A methionine on a helix of the target, a DUF982 domain-containing protein, lay at the heart of the site, with small nonpolar side chains on one flank and charged ones on the other. The binder was a helical minibinder of 92 residues. All structures and effects on binding here came from a prediction model, so they are plausible estimates rather than measurements.

Target sequence: MRDEQFDVPVVIESGRTGQLLTVTGTVQAASLLVDKWPQAKRGPKYRSALKAMMDAMEQRRAVGTARRAFTAAAREAHVFVGEDRH

Starting binder: SIVEKQLEEEEELINKAVRATKDPLARRFLRWSRRYLYRLKRKGQRRALAKWIPILSRPVKKILEMIENGGIEENFEDDAEEKAEEAADEAQ

A model of the two together, with the target as the first chain:
């Protein structure tokens, strides 16, 4: 069990001020979902993403699959900006 | 040692957050965090423990802060989550 790093960081809009946040790993992503995700935006993709982060941190899911689940949650919440391929 | 005292304090915060959170997936994350820190302690990985305690402490403290100071009012704590659980009969 460990923090897994995304191969392509995910950029989202921060819910508090609209600032951009680069998400680079599974623990950071799970922390954001638990801590800062607005309740009104916690739909089915939110739950799938948090489960996928936990599965990846337990080496039960590929980190790329978990990253895509997190991206889906960000799109569901309308905070997805893009991927940082640089 | 300083790191062992920090771990004890972090465990108390995590346990408090586990009891306070109403989201079972959030609770799973908090329990994972506690288990991960103790695994580092058992393996004698003091440098990793010193690194991860403050990182994992941020979401724990934020959950507790929001509950006590009404930060949940922003849209995290409405009755919809409890109503949805009470109305959700699909798992039963």
């Amino acid at each position: 069990m460990r923090d897994e790093q995304f191969d392509v960081p995910v950029v989202i809009e921060s819910g508090r001020t609209g600032q951009l946040l680069t998400v680079t790993g599974t623990v950071q992503a799970a922390s954001l979902l638990v801590d800062k995700w607005p309740q009104a935006k916690r739909g089915p993709k939110y739950r799938s993403a948090l489960k996928a982060m936990m599965d990846a941190m337990e080496q039960r899911r590929a980190v790329g699959t978990a990253r895509r689940a997190f991206t889906a949650a960000a799109r569901e919440a309308h905070v997805f900006v893009g991927e940082d391929r640089h | 040692s300083i790191v062992e005292k920090q771990l004890e304090e972090e465990e108390e915060l995590i346990n408090k957050a586990v009891r306070a959170t109403k989201d079972p997936l959030a609770r799973r994350f908090l329990r994972w965090s506690r288990r991960y820190l103790y695994r580092l302690k058992r393996k004698g990985q003091r440098r990793a423990l010193a690194k991860w305690i403050p990182i994992l402490s941020r979401p724990v403290k934020k959950i507790l802060e929001m509950i006590e100071n009404g930060g949940i009012e922003e849209n995290f704590e409405d009755d919809a989550e409890e109503k949805a659980e009470e109305a959700a009969d699909e798992a039963q």

That methionine, target Met54, met Arg28, Phe29 and Trp32 of binder helix 2. Binder Arg28 and Arg35 paired with the acidic patch of target Asp55 and Glu58, while binder helix 3 lay across target Val27, Ser31, Val34 and Asp35. Each step mutated the working design, the best binder up to that point. Below, target residues are marked as such, and all others belong to the binder.

## Step 1: Y36M+K62R

Y36M+K62R gave a poorer predicted binder and was dropped. On helix 2, Tyr36 had rested against target Arg2, whereas Met36 met target Met1 in a shifted pose. On helix 3, Arg62 kept the charge of Lys62 and its contact with target Asp35. Losing the aromatic ring may have mattered, but the two mutations were not separated.

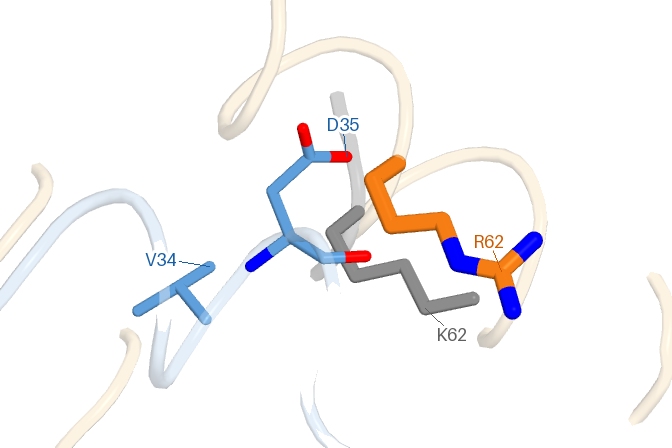
K62R near target Val34 and Asp35, with the old binder laid onto the new pose, the old side chain gray, the new one orange and target residues blue. Each close-up shows one of several predicted models, with close polar atoms joined by dashes; the text counts only contacts that most of the models share.

## Step 2: W52Y+R58N

W52Y+R58N brought a large predicted gain and became the working design. On helix 3, Tyr52 kept the tryptophan's contacts with target Asp3 and Val27 and added a hydrogen bond to that aspartate. Asn58 grazed target Asp35, where Arg58 had held no steady partner. The binder also moved, and Ile55 gained a backbone hydrogen bond with target Ser31. The smaller ring may have let the helix settle better, although this step alone could not assign the credit.

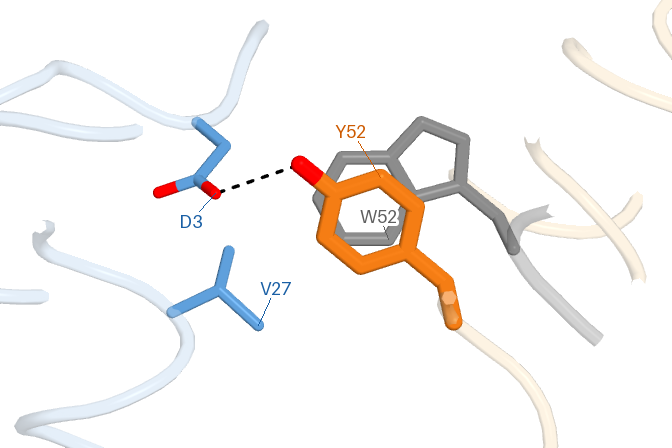
W52Y beside target Asp3 and Val27.

## Step 3: D23E+Y36W

With D23E+Y36W, predicted binding was much weaker, and neither mutation was kept. Asp23, in a loop, had formed a salt bridge with target Arg47; Glu23, equally charged but longer, found no lasting contact. Trp36 spread from target Met1 to target Arg2, which Trp32 no longer reached. Either the broken bridge or crowding between the tryptophans could have been responsible.

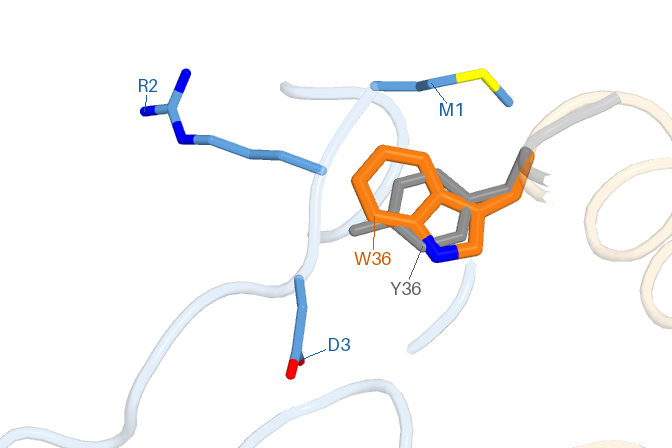
Y36W beside target Met1, Arg2 and Asp3.

## Step 4: N58R

N58R left predicted binding about the same, so Asn58 stayed. In a shifted pose, the arginine turned a glancing contact with target Asp35 into a salt bridge but approached the like charge of target Lys36, and these effects may have cancelled. Since restoring Arg58 cost so little, the gain in step 2 appeared to belong to W52Y.

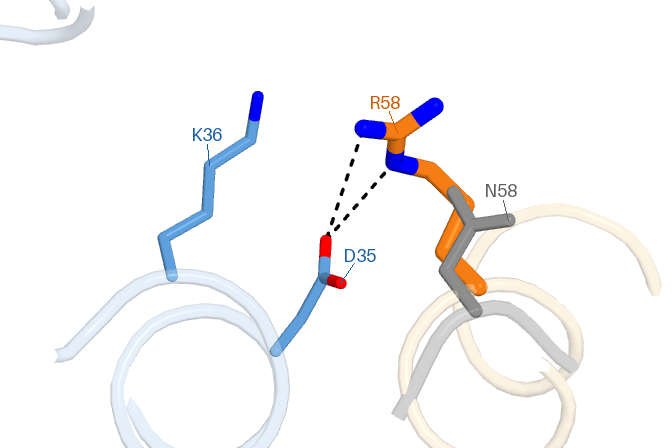
N58R near target Asp35 and Lys36.

## Step 5: W32V

W32V made a better predicted binder and was carried forward. In the middle of helix 2, Trp32 had touched target Met1, Arg2, Val27, Met54, Met57 and Glu58. Valine retained only target Met54, Met57 and Glu58, but the binder repositioned: Tyr36 reached target Val27 and Met57, and Arg39 hydrogen-bonded to the backbone of target Met57. Meanwhile Arg35 left target Met1 and Tyr52 left target Asp3. A compact side chain probably let the surrounding helix fit better, despite touching less itself.

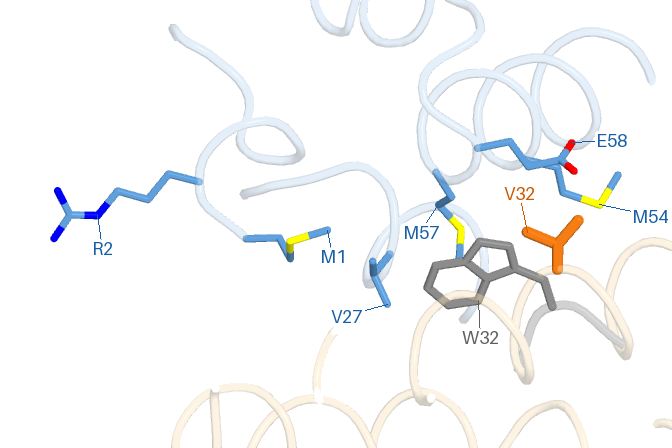
W32V among target Met1, Arg2, Val27, Met54, Met57 and Glu58.

## Step 6: K5M+E9Q

K5M+E9Q produced no appreciable predicted change and was not adopted. Both positions lay on helix 1 and had no steady contact with the target before or after, which presumably explained why removing their charges mattered little.

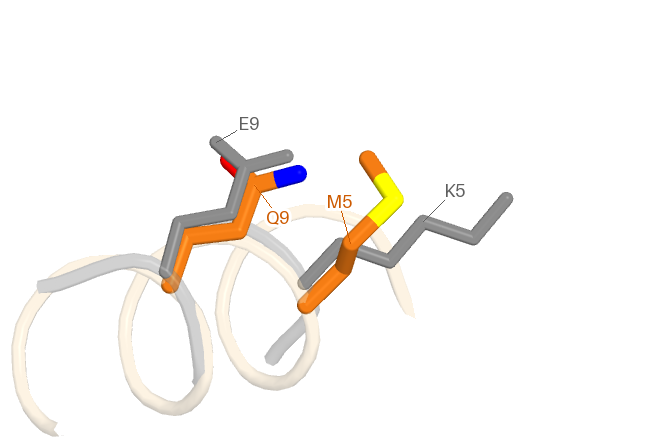
K5M+E9Q, with no target residue close enough to be drawn.

## Step 7: P59Y

P59Y caused a large predicted loss, and the proline stayed. From helix 3, Pro59 had nestled against target Ser31, Val34 and Asp35. Tyrosine lost the serine contact and displaced the binder. Arg39 and Tyr52 lost hydrogen bonds to target Met57 and Glu4, respectively, and Leu40 left target Met1; new contacts from Leu25 and Val32 did not compensate. The helices seemed to approach too closely here for a large ring.

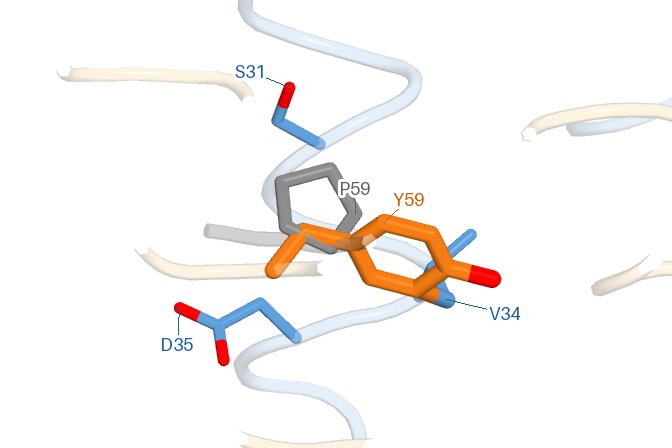
P59Y against target Ser31, Val34 and Asp35.

## Step 8: R39Q+F76I

Predicted binding was stronger with R39Q+F76I, which became the working design. On helix 2, Gln39 hydrogen-bonded to the backbone of target Met1, where Arg39 had used that of target Met57. On helix 3, Ile76 gave up the phenylalanine's contacts with target Val34 and Leu50.

In the new pose, Asp23 regained its salt bridge with target Arg47, Leu25 met the same arginine, and Val32 reached target Met1. Other contacts lapsed, including that of Phe29 with target Met54. The benefit may have come from the overall reseating, and neither mutation could be credited alone.

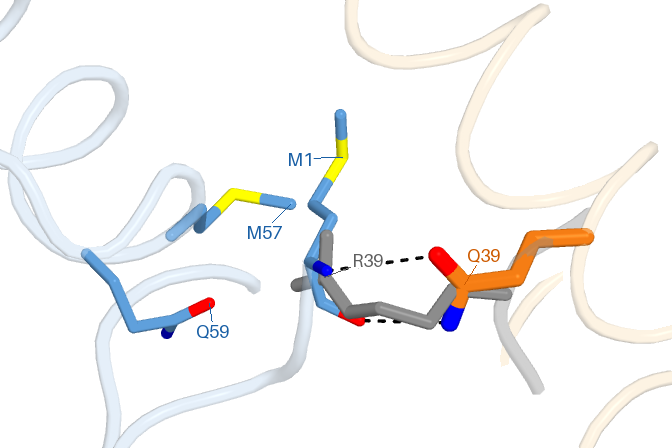
R39Q near target Met1, Met57 and Gln59.

## Step 9: R28H+F29I

R28H+F29I was a far poorer predicted binder and was discarded. Arg28 had lain along target Met54 while bridging to target Asp55 and Glu58, and Phe29 had covered target Ala30 and Val34. The variant could not be placed reliably, so its contacts were unknown. Histidine is shorter than arginine and mostly neutral, and isoleucine lacks a flat ring; either change could have undermined the interface.

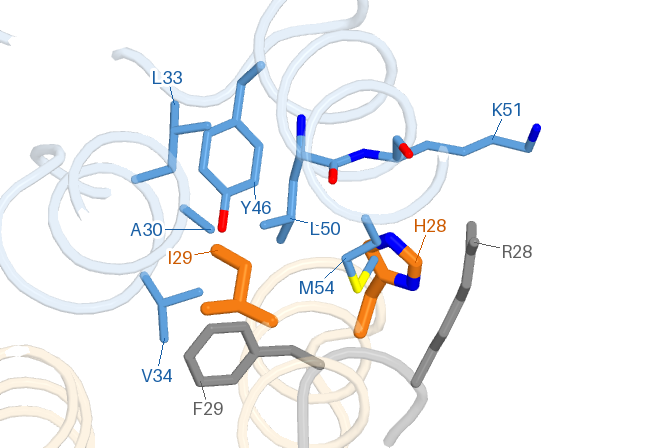
R28H+F29I laid onto the earlier design's pose, near target Ala30, Val34, Leu50, Lys51 and Met54.

## Step 10: D23E+V32W

D23E+V32W led to a large predicted loss and was set aside. Glu23 again failed to hold target Arg47. Trp32 added target Arg2, Val27 and Glu58 to the valine's contacts, and Phe29 recovered target Met54, but Tyr36 lost target Met57. The result agreed with steps 3 and 5, without showing how the loss was shared.

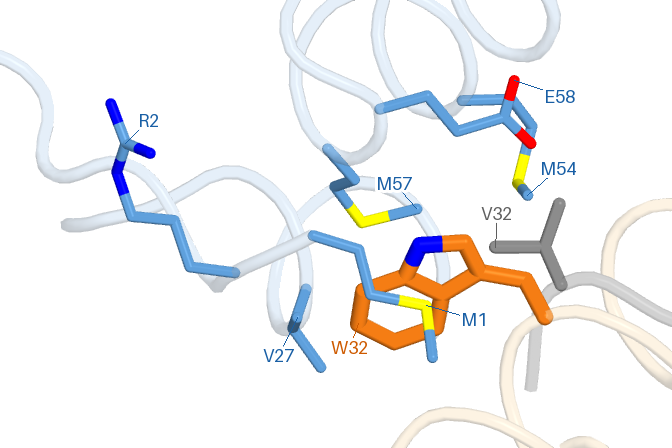
V32W among target Met1, Arg2, Val27, Met54, Met57 and Glu58.

## Step 11: V32L+P59A

V32L+P59A weakened predicted binding, and the working design stood. Leu32 traded target Met57 for target Glu58, and Tyr36 also lost that methionine. Ala59 held target Val34 but not target Ser31 or Asp35, and the backbone hydrogen bond between Ile55 and target Ser31 disappeared. Leucine may have been too long, alanine too small, or both.

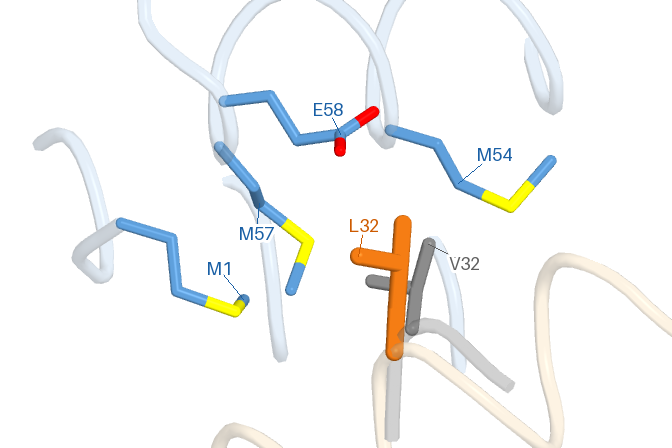
V32L beside target Met1, Met54, Met57 and Glu58.

## Step 12: F29L+Y36H

Predicted binding was far weaker for F29L+Y36H, which was not kept. Phe29 had sat on target Ala30 and Val34, and Tyr36 against target Met1, Arg2 and Met57. No dependable arrangement emerged for the variant. Shrinking both side chains plausibly removed too much packing surface from helix 2.

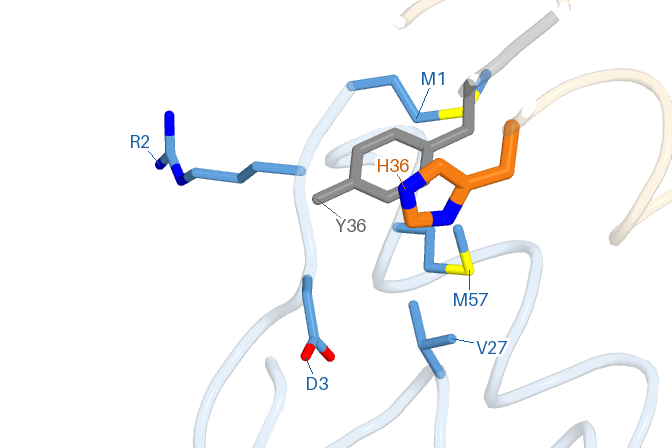
Y36H laid onto the earlier design's pose, near target Met1, Arg2, Asp3, Val27 and Met57.

## Step 13: F29M+Y36A

F29M+Y36A gave a large predicted loss and was dropped. Once more the binder's position was too uncertain to read contacts from. Flexible methionine may have been a poor substitute for a rigid ring over target Ala30 and Val34, while alanine could hardly span the space Tyr36 had filled.

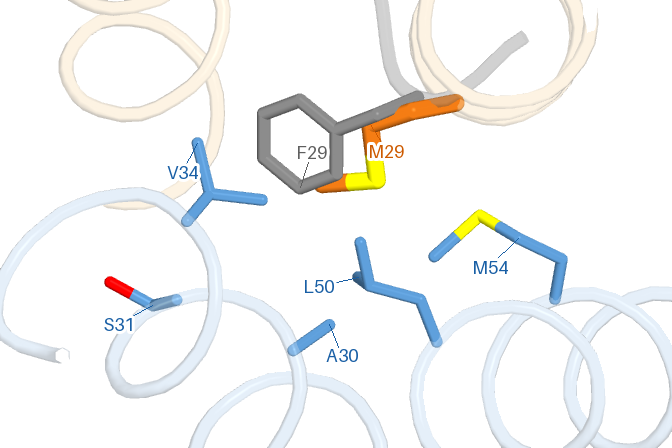
F29M near target Ala30, Ser31, Val34, Leu50 and Met54.

## Step 14: F29N+V32F

F29N+V32F made a much poorer predicted binder and was rejected. With no trustworthy pose, only chemistry suggested why. Asparagine put a polar amide where Phe29 had covered nonpolar surface, and phenylalanine added bulk where Val32 had fitted among target Met1, Met54 and Met57.

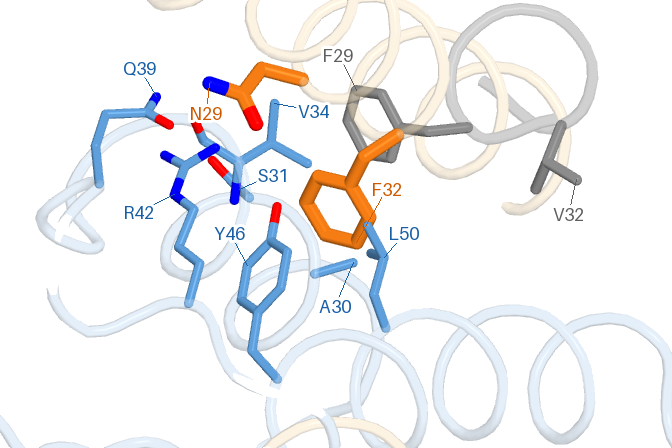
F29N+V32F laid onto the earlier design's pose, with target residues including Ala30, Ser31, Val34, Tyr46 and Leu50.

## Step 15: Q39M+Y52N

Q39M+Y52N was roughly neutral for predicted binding and was not carried forward. Met39 lost the hydrogen bond to target Met1 and only brushed target Met1 and Arg2. Asn52 lost target Asp3 and scarcely reached target Val27. Tyr36 picked up both of those target residues, perhaps compensating. Neither lost hydrogen bond appeared essential.

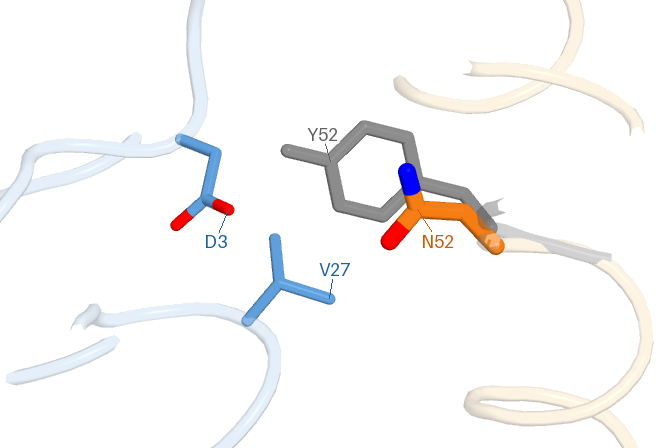
Y52N beside target Asp3 and Val27.

## Step 16: L25P+F29W

L25P+F29W resulted in a predicted loss, leaving the working design unchanged. Early in helix 2, Leu25 had leaned on target Arg47, Leu50 and Lys51; proline merely skimmed target Met54, and the Asp23 salt bridge broke. Trp29 kept target Ala30 and Val34 and added target Met54 and Met57, while Leu56 and Met66 lost contacts on helix 3. The missing leucine was a plausible cause, but the tryptophan's own effect remained unresolved.

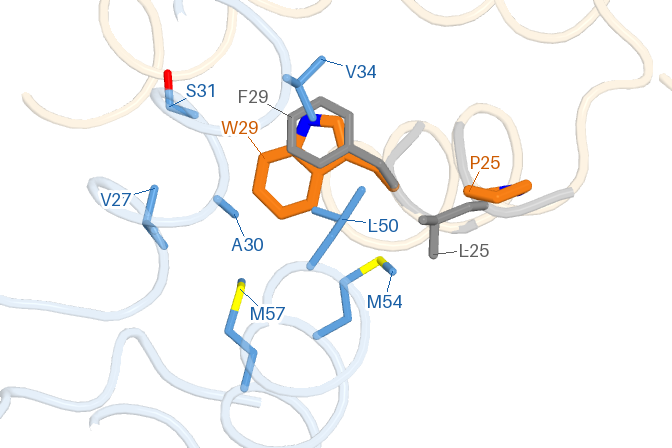
L25P+F29W near target Ala30, Val34, Leu50, Met54 and Met57.

## Step 17: Y52F

Y52F left predicted binding essentially level, and Tyr52 was retained. Phenylalanine still lay against target Asp3 and Val27 without the hydrogen bond, and Tyr36 gained target Val27. The hydroxyl thus seemed dispensable, suggesting that W52Y had helped mainly by removing the bulkier tryptophan.

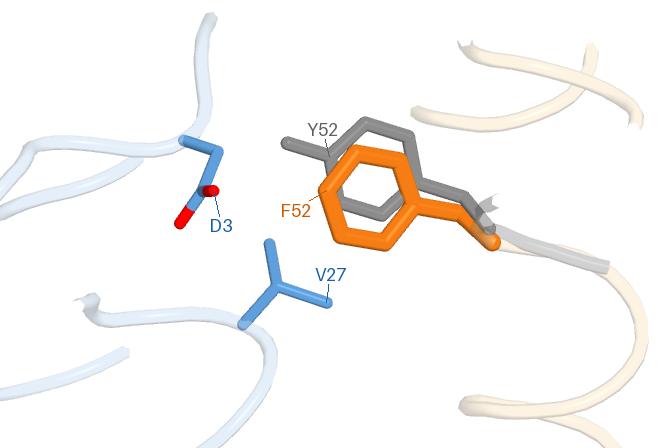
Y52F beside target Asp3 and Val27.

## Step 18: N58L

N58L made no real difference to predicted binding and was not kept. Leucine rested more fully against target Asp35 than asparagine had. With charged, polar and nonpolar side chains faring alike, position 58 looked like a tolerant edge of the interface.

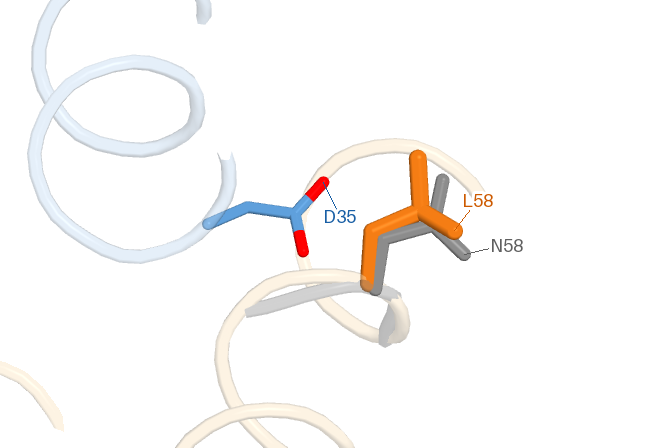
N58L beside target Asp35.

## The final design and what the target favors

The best design was that of step 8, carrying W32V+R39Q+W52Y+R58N+F76I. It was a far better predicted binder than the start, with a confidently modelled interface.

Final binder: SIVEKQLEEEEELINKAVRATKDPLARRFLRVSRRYLYQLKRKGQRRALAKYIPILSNPVKKILEMIENGGIEENIEDDAEEKAEEAADEAQ

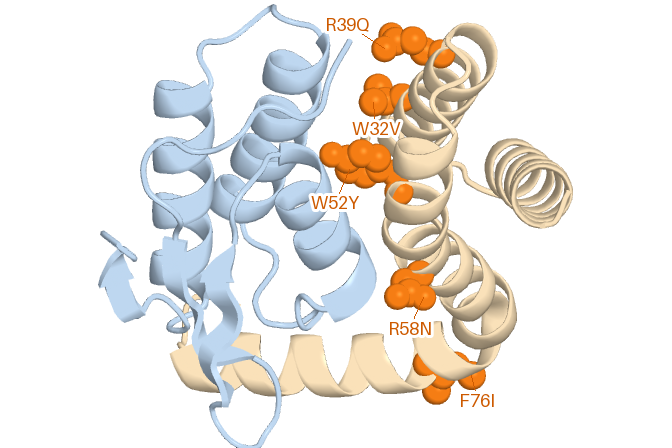
The whole final complex, with the target pale blue, the binder pale orange and side chains that differ from the start as orange spheres.

The predictions favored a helix 2 with a closely fitted nonpolar face: leucine at 25 against target Leu50, phenylalanine at 29 over target Ala30 and Val34, compact valine at 32 among the target's methionines, and tyrosine at 36 beside its N-terminus. Around that face, they favored Asp23 opposite target Arg47 and Arg28 opposite target Asp55 and Glu58; Arg35 also paired with that glutamate but was never varied. Every variant that changed position 23, 25, 28, 29 or 36 was a predicted loss, although each carried a second mutation, so these individual preferences remained inferences.

On helix 3, the predictions favored proline at 59 against target Ser31, Val34 and Asp35, and something smaller than tryptophan at 52. Position 58 was permissive, as were 5 and 9 on helix 1. The clearest things to avoid were tryptophan at 32 and tyrosine at 59, followed by lengthening Asp23 or removing the ring of Phe29. Overall, the predictions favored side chains sized to let both helices sit against the target over those that simply touched more of it.